# Design review: a minibinder for a periplasmic divalent cation tolerance protein

The target is a periplasmic divalent cation tolerance protein from Gammaproteobacteria, or possibly one domain of it.

Target sequence: MAMSVSPSPDTLQLVLCTCPQSEARDLAQSLVSQRLAACVNILPSVSSVYRWDEQVVAEDEALLIIKTCADQREALFTQLAELHPYAVPEIISLPAGSVWPGYQAWVRDETRPLP

Starting binder, 77 residues: SDEEEVERLERLAERLLVEAVVRNGGRLSLHDERQAARIVMDAAAHLPSESRRELIRRIKRAREIARSLAAIVRAAQ

Here is the predicted structure of the unmutated complex.
């Protein structure tokens, strides 16, 4: 029974964000270099299908899969929105369930603010 | 120069946003905002990262100006 919505500070978060293909690498590099994310996978071509003005449209975008800890989520969201060219970017955070312990420890270590 | 190209693309963003406001009777939809940003950033793909980051900041400023214009256009109707 998963009742809590307040994960521990160390809980690994998967953050999904779409963006223009041209911006994916710069966004990923900025997040990692600032230690807001330990790792970002870039899926360079995804089709985003949505309704606009009574039409169904499709756009090619990039998908970022961002790995961070729960205690960095707010700062990550703020910085990601600041760096993103869209007014309302798609940014969705999902807490990970079971994570291989070595990977969770590595993600935590890589997302500690530097002294 | 990269600065001249950033200025040109900033003006393109402004034109796209203003045209959308006018076309939509004083409204600026999320779709129009995304389209303007995508067109401009795709055109900027060959610029250095620092120039593209500056362009993003300028697009955000242009967007705020366009939202103000949209309010003025609606008030005049």
């Amino acid at each position: 029974m998963a009742m809590s919505v307040s994960p521990s500070p160390d809980t690994l978060q998967l953050v999904l964000c779409t963006c223009p293909q041209s911006e994916a690498r710069d966004l990923a590099q900025s997040l990692v270099s600032q230690r807001l994310a330990a790792c970002v996978n870039i899926l360079p071509s995804v089709s985003s299908v949505y309704r606009w003005d009574e039409q169904v449209v499709a756009e090619d975008e990039a998908l970022l899969i961002i790995k961070t800890c729960a205690d960095q989520r707010e700062a990550l969201f703020t910085q990601l929105a600041e760096l993103h060219p869209y007014a309302v970017p798609e940014i969705i955070s999902l807490p990970a369930g079971s994570v291989w312990p070595g990977y969770q420890a590595w993600v935590r270590d890589e997302t500690r603010p530097l002294p | 120069s990269d600065e001249e190209e950033v200025e040109r693309l900033e003006r393109l963003a402004e034109r796209l946003l203003v045209e959308a406001v006018v076309r939509n009777g004083g409204r600026l939809s999320l779709h129009d905002e995304r389209q303007a940003a995508r067109i401009v950033m795709d055109a900027a793909a060959h610029l250095p990262s620092e120039s593209r980051r500056e362009l993003i900041r300028r697009i955000k400023r242009a967007r705020e100006i366009a939202r103000s214009l949209a309010a003025i256009v609606r008030a005049a109707q």

The target site combines a loop running from His84 to Val88, strands bearing Tyr50, Trp52 and Glu59, and helices bearing the acidic Glu23, Asp26 and Glu82. The binder, our first lead, meets it mainly with helices 2 and 3. All structures and binding effects here come from computation, not measurement.

## Candidate 1

Judged against the current lead, R34N, I56L, I59L and R63E confer diminished predicted binding. Both arginines hydrogen-bond to the target loop's backbone, while Ile56 rests on target Pro85 and Ile59 grazes it. The variant cannot be placed reliably, and no single edit can be blamed.

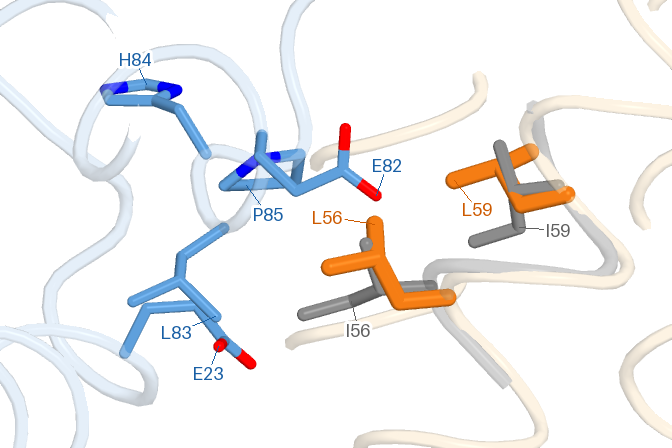
I56L and I59L near target Leu83 and Pro85, with old side chains gray, new ones orange and target residues blue. Dashes in these pictures mark polar contacts in a single prediction; the text follows the consensus of the predictions, so the two can differ.

## Candidate 2

With D32S, E33R, R34G and R52L, we'd expect much weaker binding than the current lead's. The new contacts are uncertain, but leucine cannot keep Arg52's salt bridges to target Glu23 and Asp26, and Gly34 has no side chain to lay against target Tyr86.

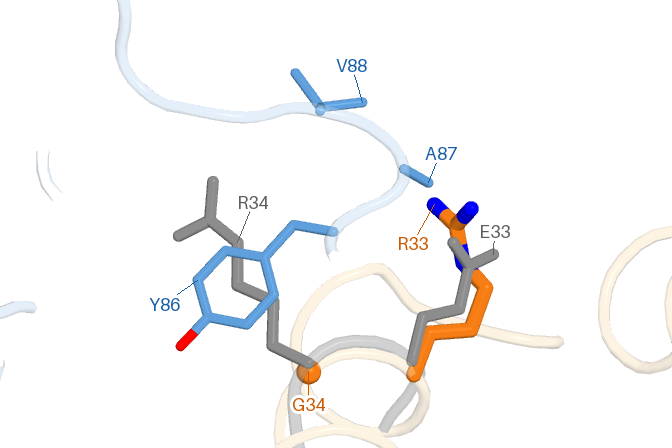
R34G and E33R, overlaid on the earlier pose, near target Tyr86, Ala87 and Val88.

## Candidate 3

In the model, D32Q, Q35V, R52Y and K60R render the binder less sticky toward the target. No dependable pose emerges. Tyrosine removes Arg52's charge, and the bulkier arginine may fit poorly where Lys60 hydrogen-bonds to the backbone of target Ala81, Glu82 and His84.

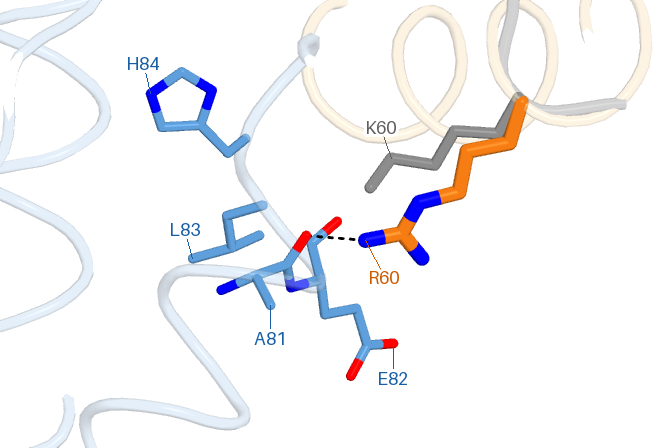
K60R beside target Ala81, Glu82 and His84.

## Candidate 4

L30W, H31M, D42G and R63Y are expected to improve binding. Trp30 offers target Val88 a larger hydrophobic surface than leucine. Met31 gives up histidine's hydrogen bond to target Tyr50 and lies against both that ring and target Trp52. Gly42 loses a marginal contact with target Ser22, while Tyr63 stays against target Ala87 without arginine's bond to target Pro85.

Elsewhere, binder Asp32 and Glu33 gain hydrogen bonds, Arg34 loses one and Ser29 loses its contact. Better hydrophobic packing may explain the gain, though no edit is isolated. All four carry forward.

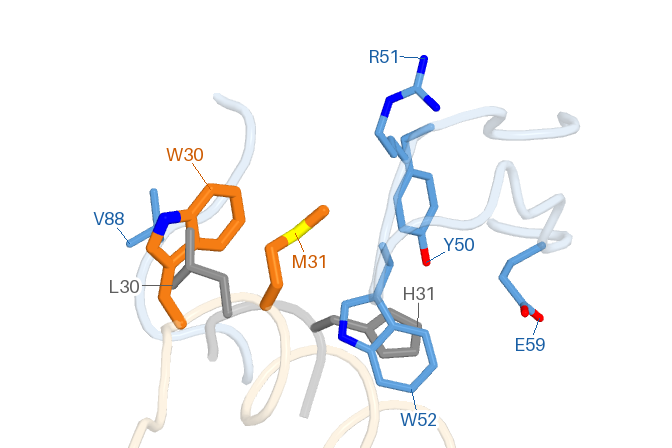
H31M and L30W with target Tyr50, Trp52 and Val88.

## Candidate 5

Against the current lead, A37M, A45G, S49I and K60M confer greatly diminished predicted binding. The binder's placement is unresolved. Nonpolar side chains cannot reproduce Ser49's hydrogen bond to target Asp26 or Lys60's bonds to the target backbone, which plausibly contributes.

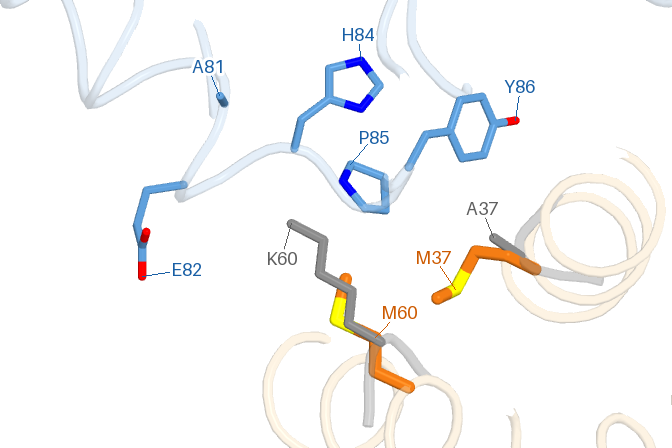
K60M and A37M near target His84, Pro85 and Tyr86.

## Candidate 6

For the W30Y, M41Q, R52H and I56V variant, we'd expect far weaker binding. Without a trustworthy pose, we can only infer why: mostly neutral histidine is a poor partner for target Glu23 and Asp26, and replacing Met41 and Ile56 may thin the hydrophobic cover over target Pro85.

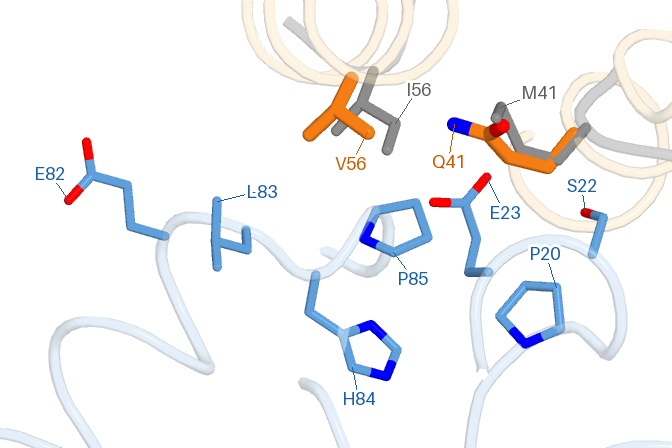
M41Q and I56V near target Glu23 and Pro85.

## Candidate 7

As modelled, R34N renders the binder much stickier toward the target. Arg34 lies against target Tyr50 and Tyr86 and forms a salt bridge with target Glu61. Asparagine keeps the Tyr86 contact and hydrogen-bonds to the backbone of target Ala87 and Val88. Its short amide, both donor and acceptor, seems well matched to that backbone.

Binder Arg38 switches its salt bridge from target Glu59 to Glu61 and engages target Tyr50, while binder Glu33 loses some loop contacts. R34N joins the current lead. It also appears in candidate 1, so a losing group can contain an edit that helps in another setting.

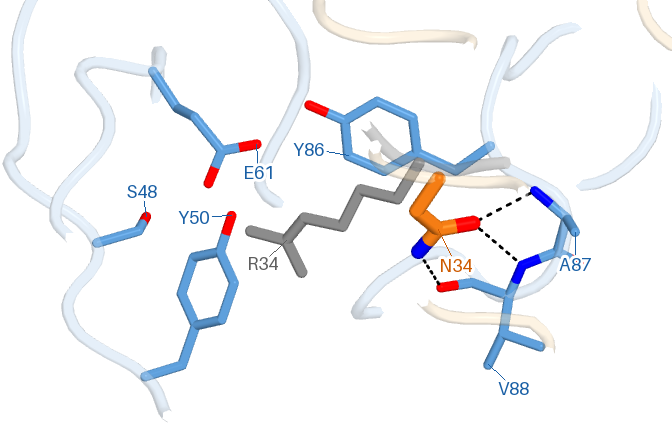
R34N among target Tyr50, Glu61, Tyr86, Ala87 and Val88.

## Candidate 8

D32Y, N34E, R52Q and I59T are expected to weaken binding sharply. The resulting geometry is uncertain. Glutamate cannot donate hydrogen bonds as Asn34 can, and it brings negative charge near target Glu61. Gln52 also forfeits the salt bridges to target Glu23 and Asp26.

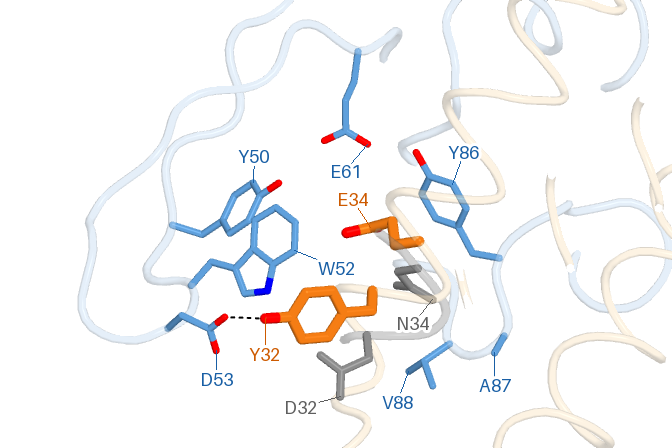
N34E and D32Y near target Trp52, Glu61 and Tyr86.

## Candidate 9

Assessed with M31W, S49K, I56E and K60L, the binder is predicted to underperform the current lead by a wide margin. It finds no convincing pose. Glutamate may be repelled where Ile56 meets target Glu23, and leucine cannot supply Lys60's hydrogen bonds.

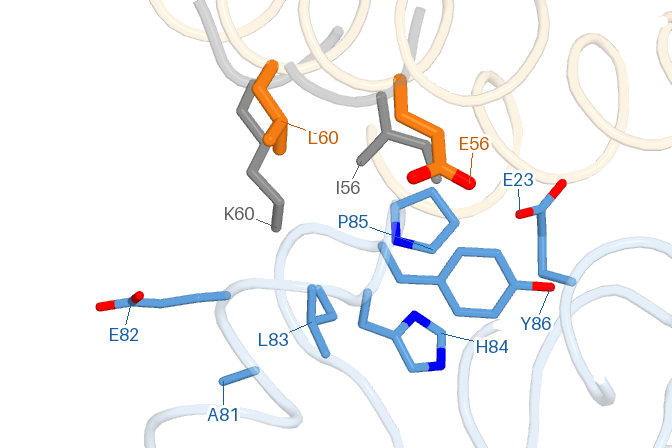
I56E and K60L near target Glu23, His84 and Pro85.

## Candidate 10

Relative to the current lead, D32E, Q35L, A37R and K60A confer much poorer predicted binding. New contacts cannot be assigned. The edits remove the groups through which Gln35 bonds to target Tyr50 and Lys60 to the target backbone, and arginine may crowd Ala37's place against target Pro85 and Tyr86.

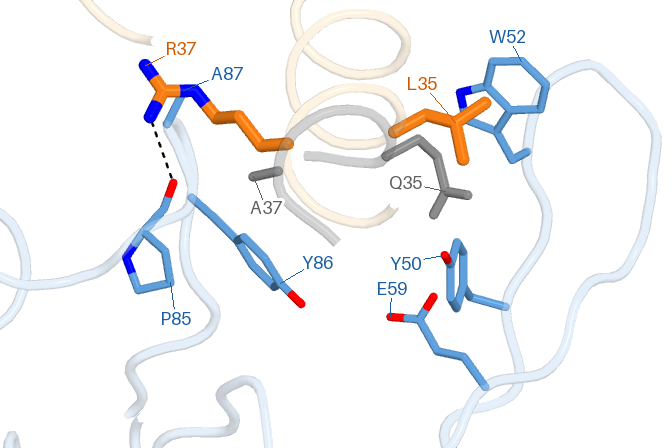
A37R and Q35L near target Tyr50, Pro85 and Tyr86.

## Candidate 11

For I56Y, we'd expect binding to be far weaker than the current lead's. Tyrosine retains isoleucine's contacts with target Glu23 and Pro85, adds a hydrogen bond to that glutamate and reaches target Leu83. These gains do not explain the result. Binder Ala37 loses touch with target Pro85, hinting that the larger ring disturbs the fit.

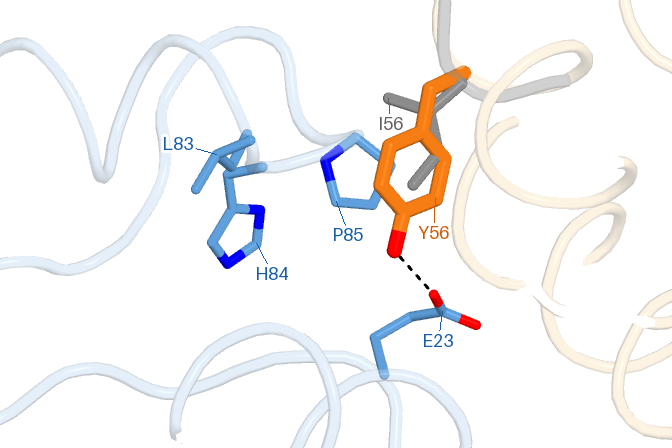
I56Y beside target Glu23, Leu83 and Pro85.

## Candidate 12

In the prediction, N34L, R38N, K60D and Y63R make the binder far less sticky. Its position is poorly defined. Leucine lacks Asn34's amide, Asn38 cannot form a salt bridge with target Glu61, and Asp60 would offer negative charge to backbone carbonyls that suit lysine.

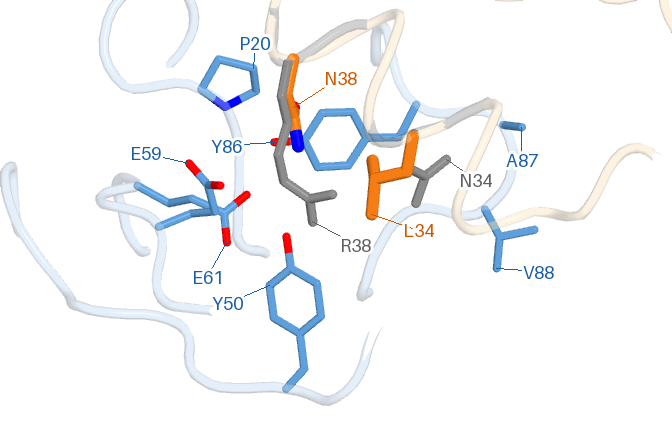
R38N and N34L, overlaid on the earlier pose, near target Tyr50, Glu61 and Tyr86.

## Candidate 13

M31Q, A37M, R38M and Y63F are expected to weaken binding greatly. Gln31 only brushes target Trp52, whereas Met37 keeps alanine's partners. Met38 loses arginine's salt bridge and its hydrogen bonds to target Tyr50 and Tyr86. Phe63 lacks the bond that Tyr63 now makes to target Pro85's backbone. Lost packing and lost polar contacts probably both matter.

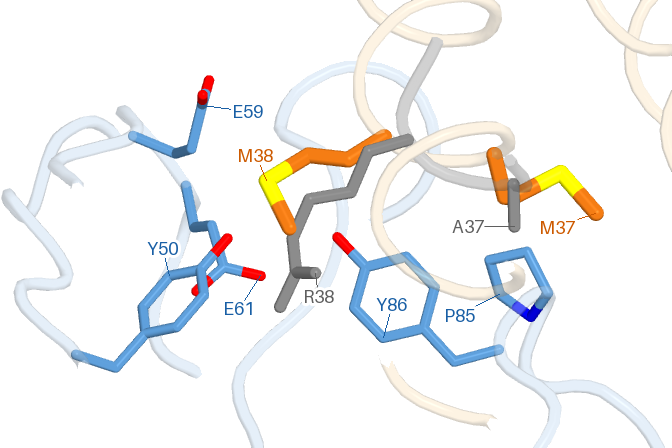
R38M and A37M near target Glu61, Pro85 and Tyr86.

## Candidate 14

With N34R, S51A, I56V and Y63I, the modelled binder falls far short of the current lead. Arg34 pairs with target Glu61 but gives up asparagine's backbone bonds. Val56 no longer reaches target Glu23, and Ile63 only skims target Ala87, suggesting a looser hold on the loop. Binder position 51 has no lasting contact either way.

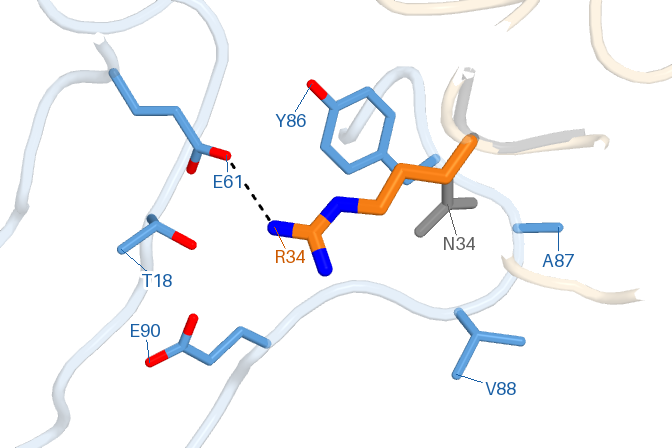
N34R near target Glu61, Tyr86 and Val88.

## Candidate 15

Judged against the current lead, W30Y, M31W, N34W and A37G confer severely diminished predicted binding. Tyr30 adds a backbone bond to target Val88, and Trp31 keeps methionine's aromatic partners. However, Trp34 trades asparagine's hydrogen bonds for packing, Gly37 nearly loses the loop, and binder Arg38 releases target Tyr50 and Glu61. The added bulk apparently cannot compensate.

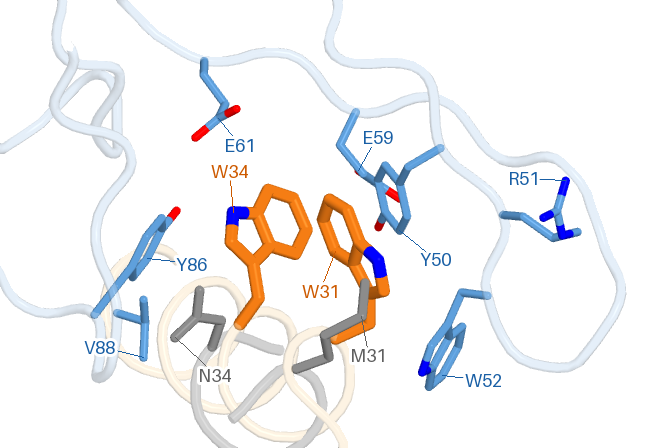
N34W and M31W near target Tyr50, Trp52 and Tyr86.

## Candidate 16

With Q35E, S49Y, R52Q and K60M, we'd expect much weaker binding. No reliable arrangement is found. All four original side chains make polar contacts, and losing two positive charges while adding a negative one probably suits this acidic site poorly.

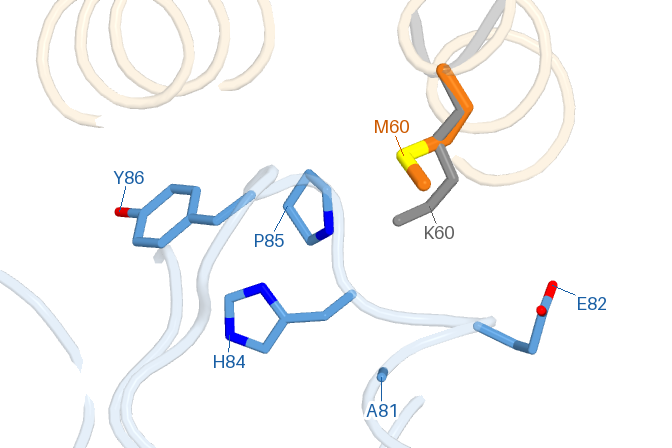
K60M, overlaid on the earlier pose, near target Ala81, Glu82 and His84.

## Candidate 17

As computed, W30L, N34R, G42E and A71P leave the binder much less sticky. Leu30 still meets target Val88, and Arg34 bonds to its backbone but not to target Ala87's. Glu42 scarcely reaches target Ser22, while binder Arg38 again loses target Tyr50 and Glu61. Pro71, outside the interface, may disrupt helix 3.

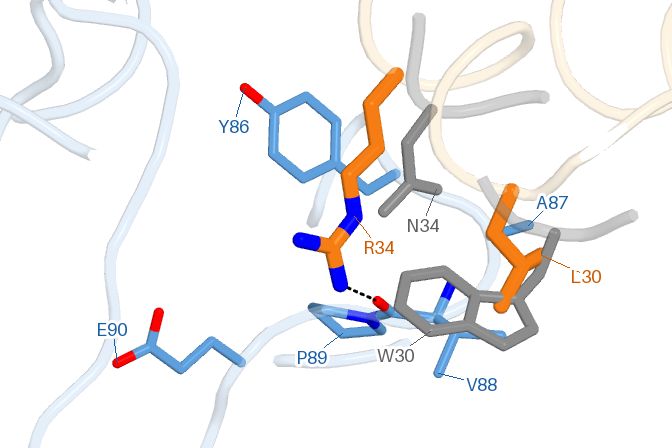
N34R and W30L near target Tyr86, Ala87 and Val88.

## Candidate 18

W30E, N34R, A43K and I56V are expected to weaken binding drastically. Glu30 sets a charge against the target's hydrophobic Val88, Arg34 loses the backbone bonds, and Val56 loses target Glu23. Lys43 finds no stable partner. Every return to Arg34 fares badly, consistent with candidate 7, although other edits always accompany it.

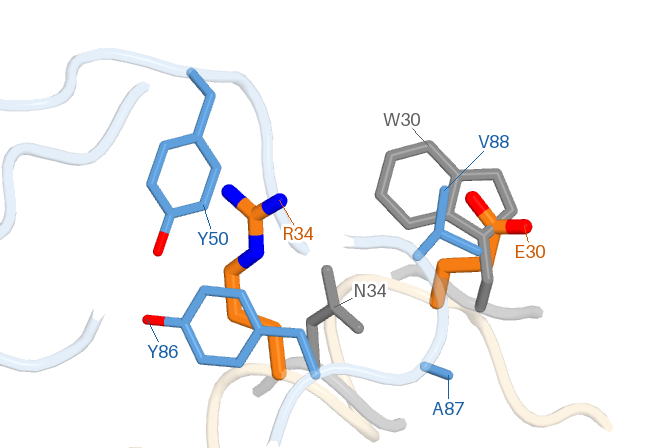
N34R and W30E near target Tyr86 and Val88.

## Candidate 19

Assessed with D2Y, N24G, A44G and A66G, the binder is predicted to outperform the current lead. None of these positions holds a contact with the target before or after. Binder Gln35 gains packing against target Tyr50, and Lys60 regains a bond to target Glu82's backbone. The effect may be indirect, but the contacts do not show how it arises. All four edits are kept.

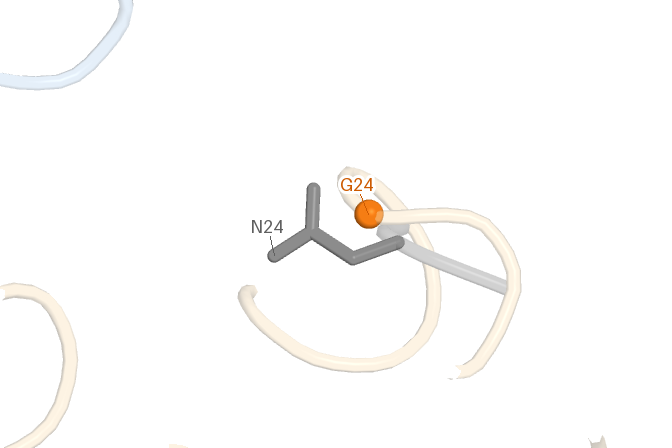
N24G, with no target residue near enough to draw.

## The resulting design

Candidate 19 is the best overall, with a confidently modelled interface and far better predicted binding than the start. It carries D2Y, N24G, L30W, H31M, R34N, D42G, A44G, R63Y and A66G.

Final sequence: SYEEEVERLERLAERLLVEAVVRGGGRLSWMDENQAARIVMGAGAHLPSESRRELIRRIKRAYEIGRSLAAIVRAAQ

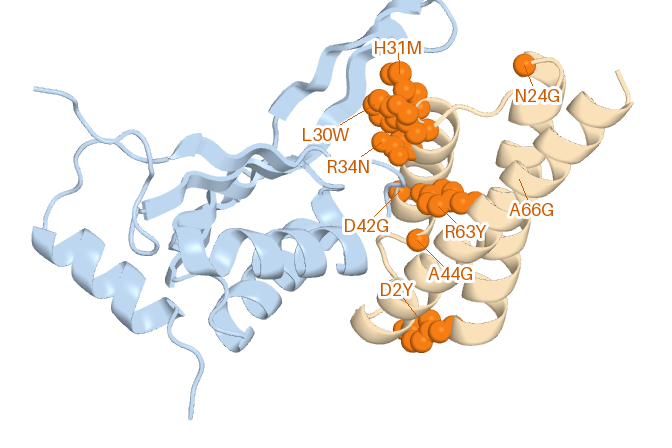
The final complex, with the target pale blue, the binder pale orange and side chains that differ from the start as orange spheres.

## What this target wants

The predictions favor a close fit to the target's His84–Val88 loop. Binder Asn34, bonding to that backbone, has the clearest support. Around it, they favor binder Trp30 on target Val88, compact Ala37 and Ile56 plus Met41 on target Pro85, and Tyr63 for both packing and hydrogen bonds. Hydrophobic Met31 and polar Asp32 and Gln35 serve the target's Tyr50–Trp52 patch.

They also favor binder Arg52 facing target Glu23 and Asp26, Ser49 bonding to the latter, Lys60 at the target's Ala81–His84 backbone, and Arg38 beside target Glu59 and Tyr86. Most of these preferences rest on grouped edits, so their individual weight is uncertain.

The predictions argue against tyrosine at binder position 56, replacing Asn34, and stripping the positive charges at 38, 52 and 60. Extra contacts alone do not ensure better predicted binding.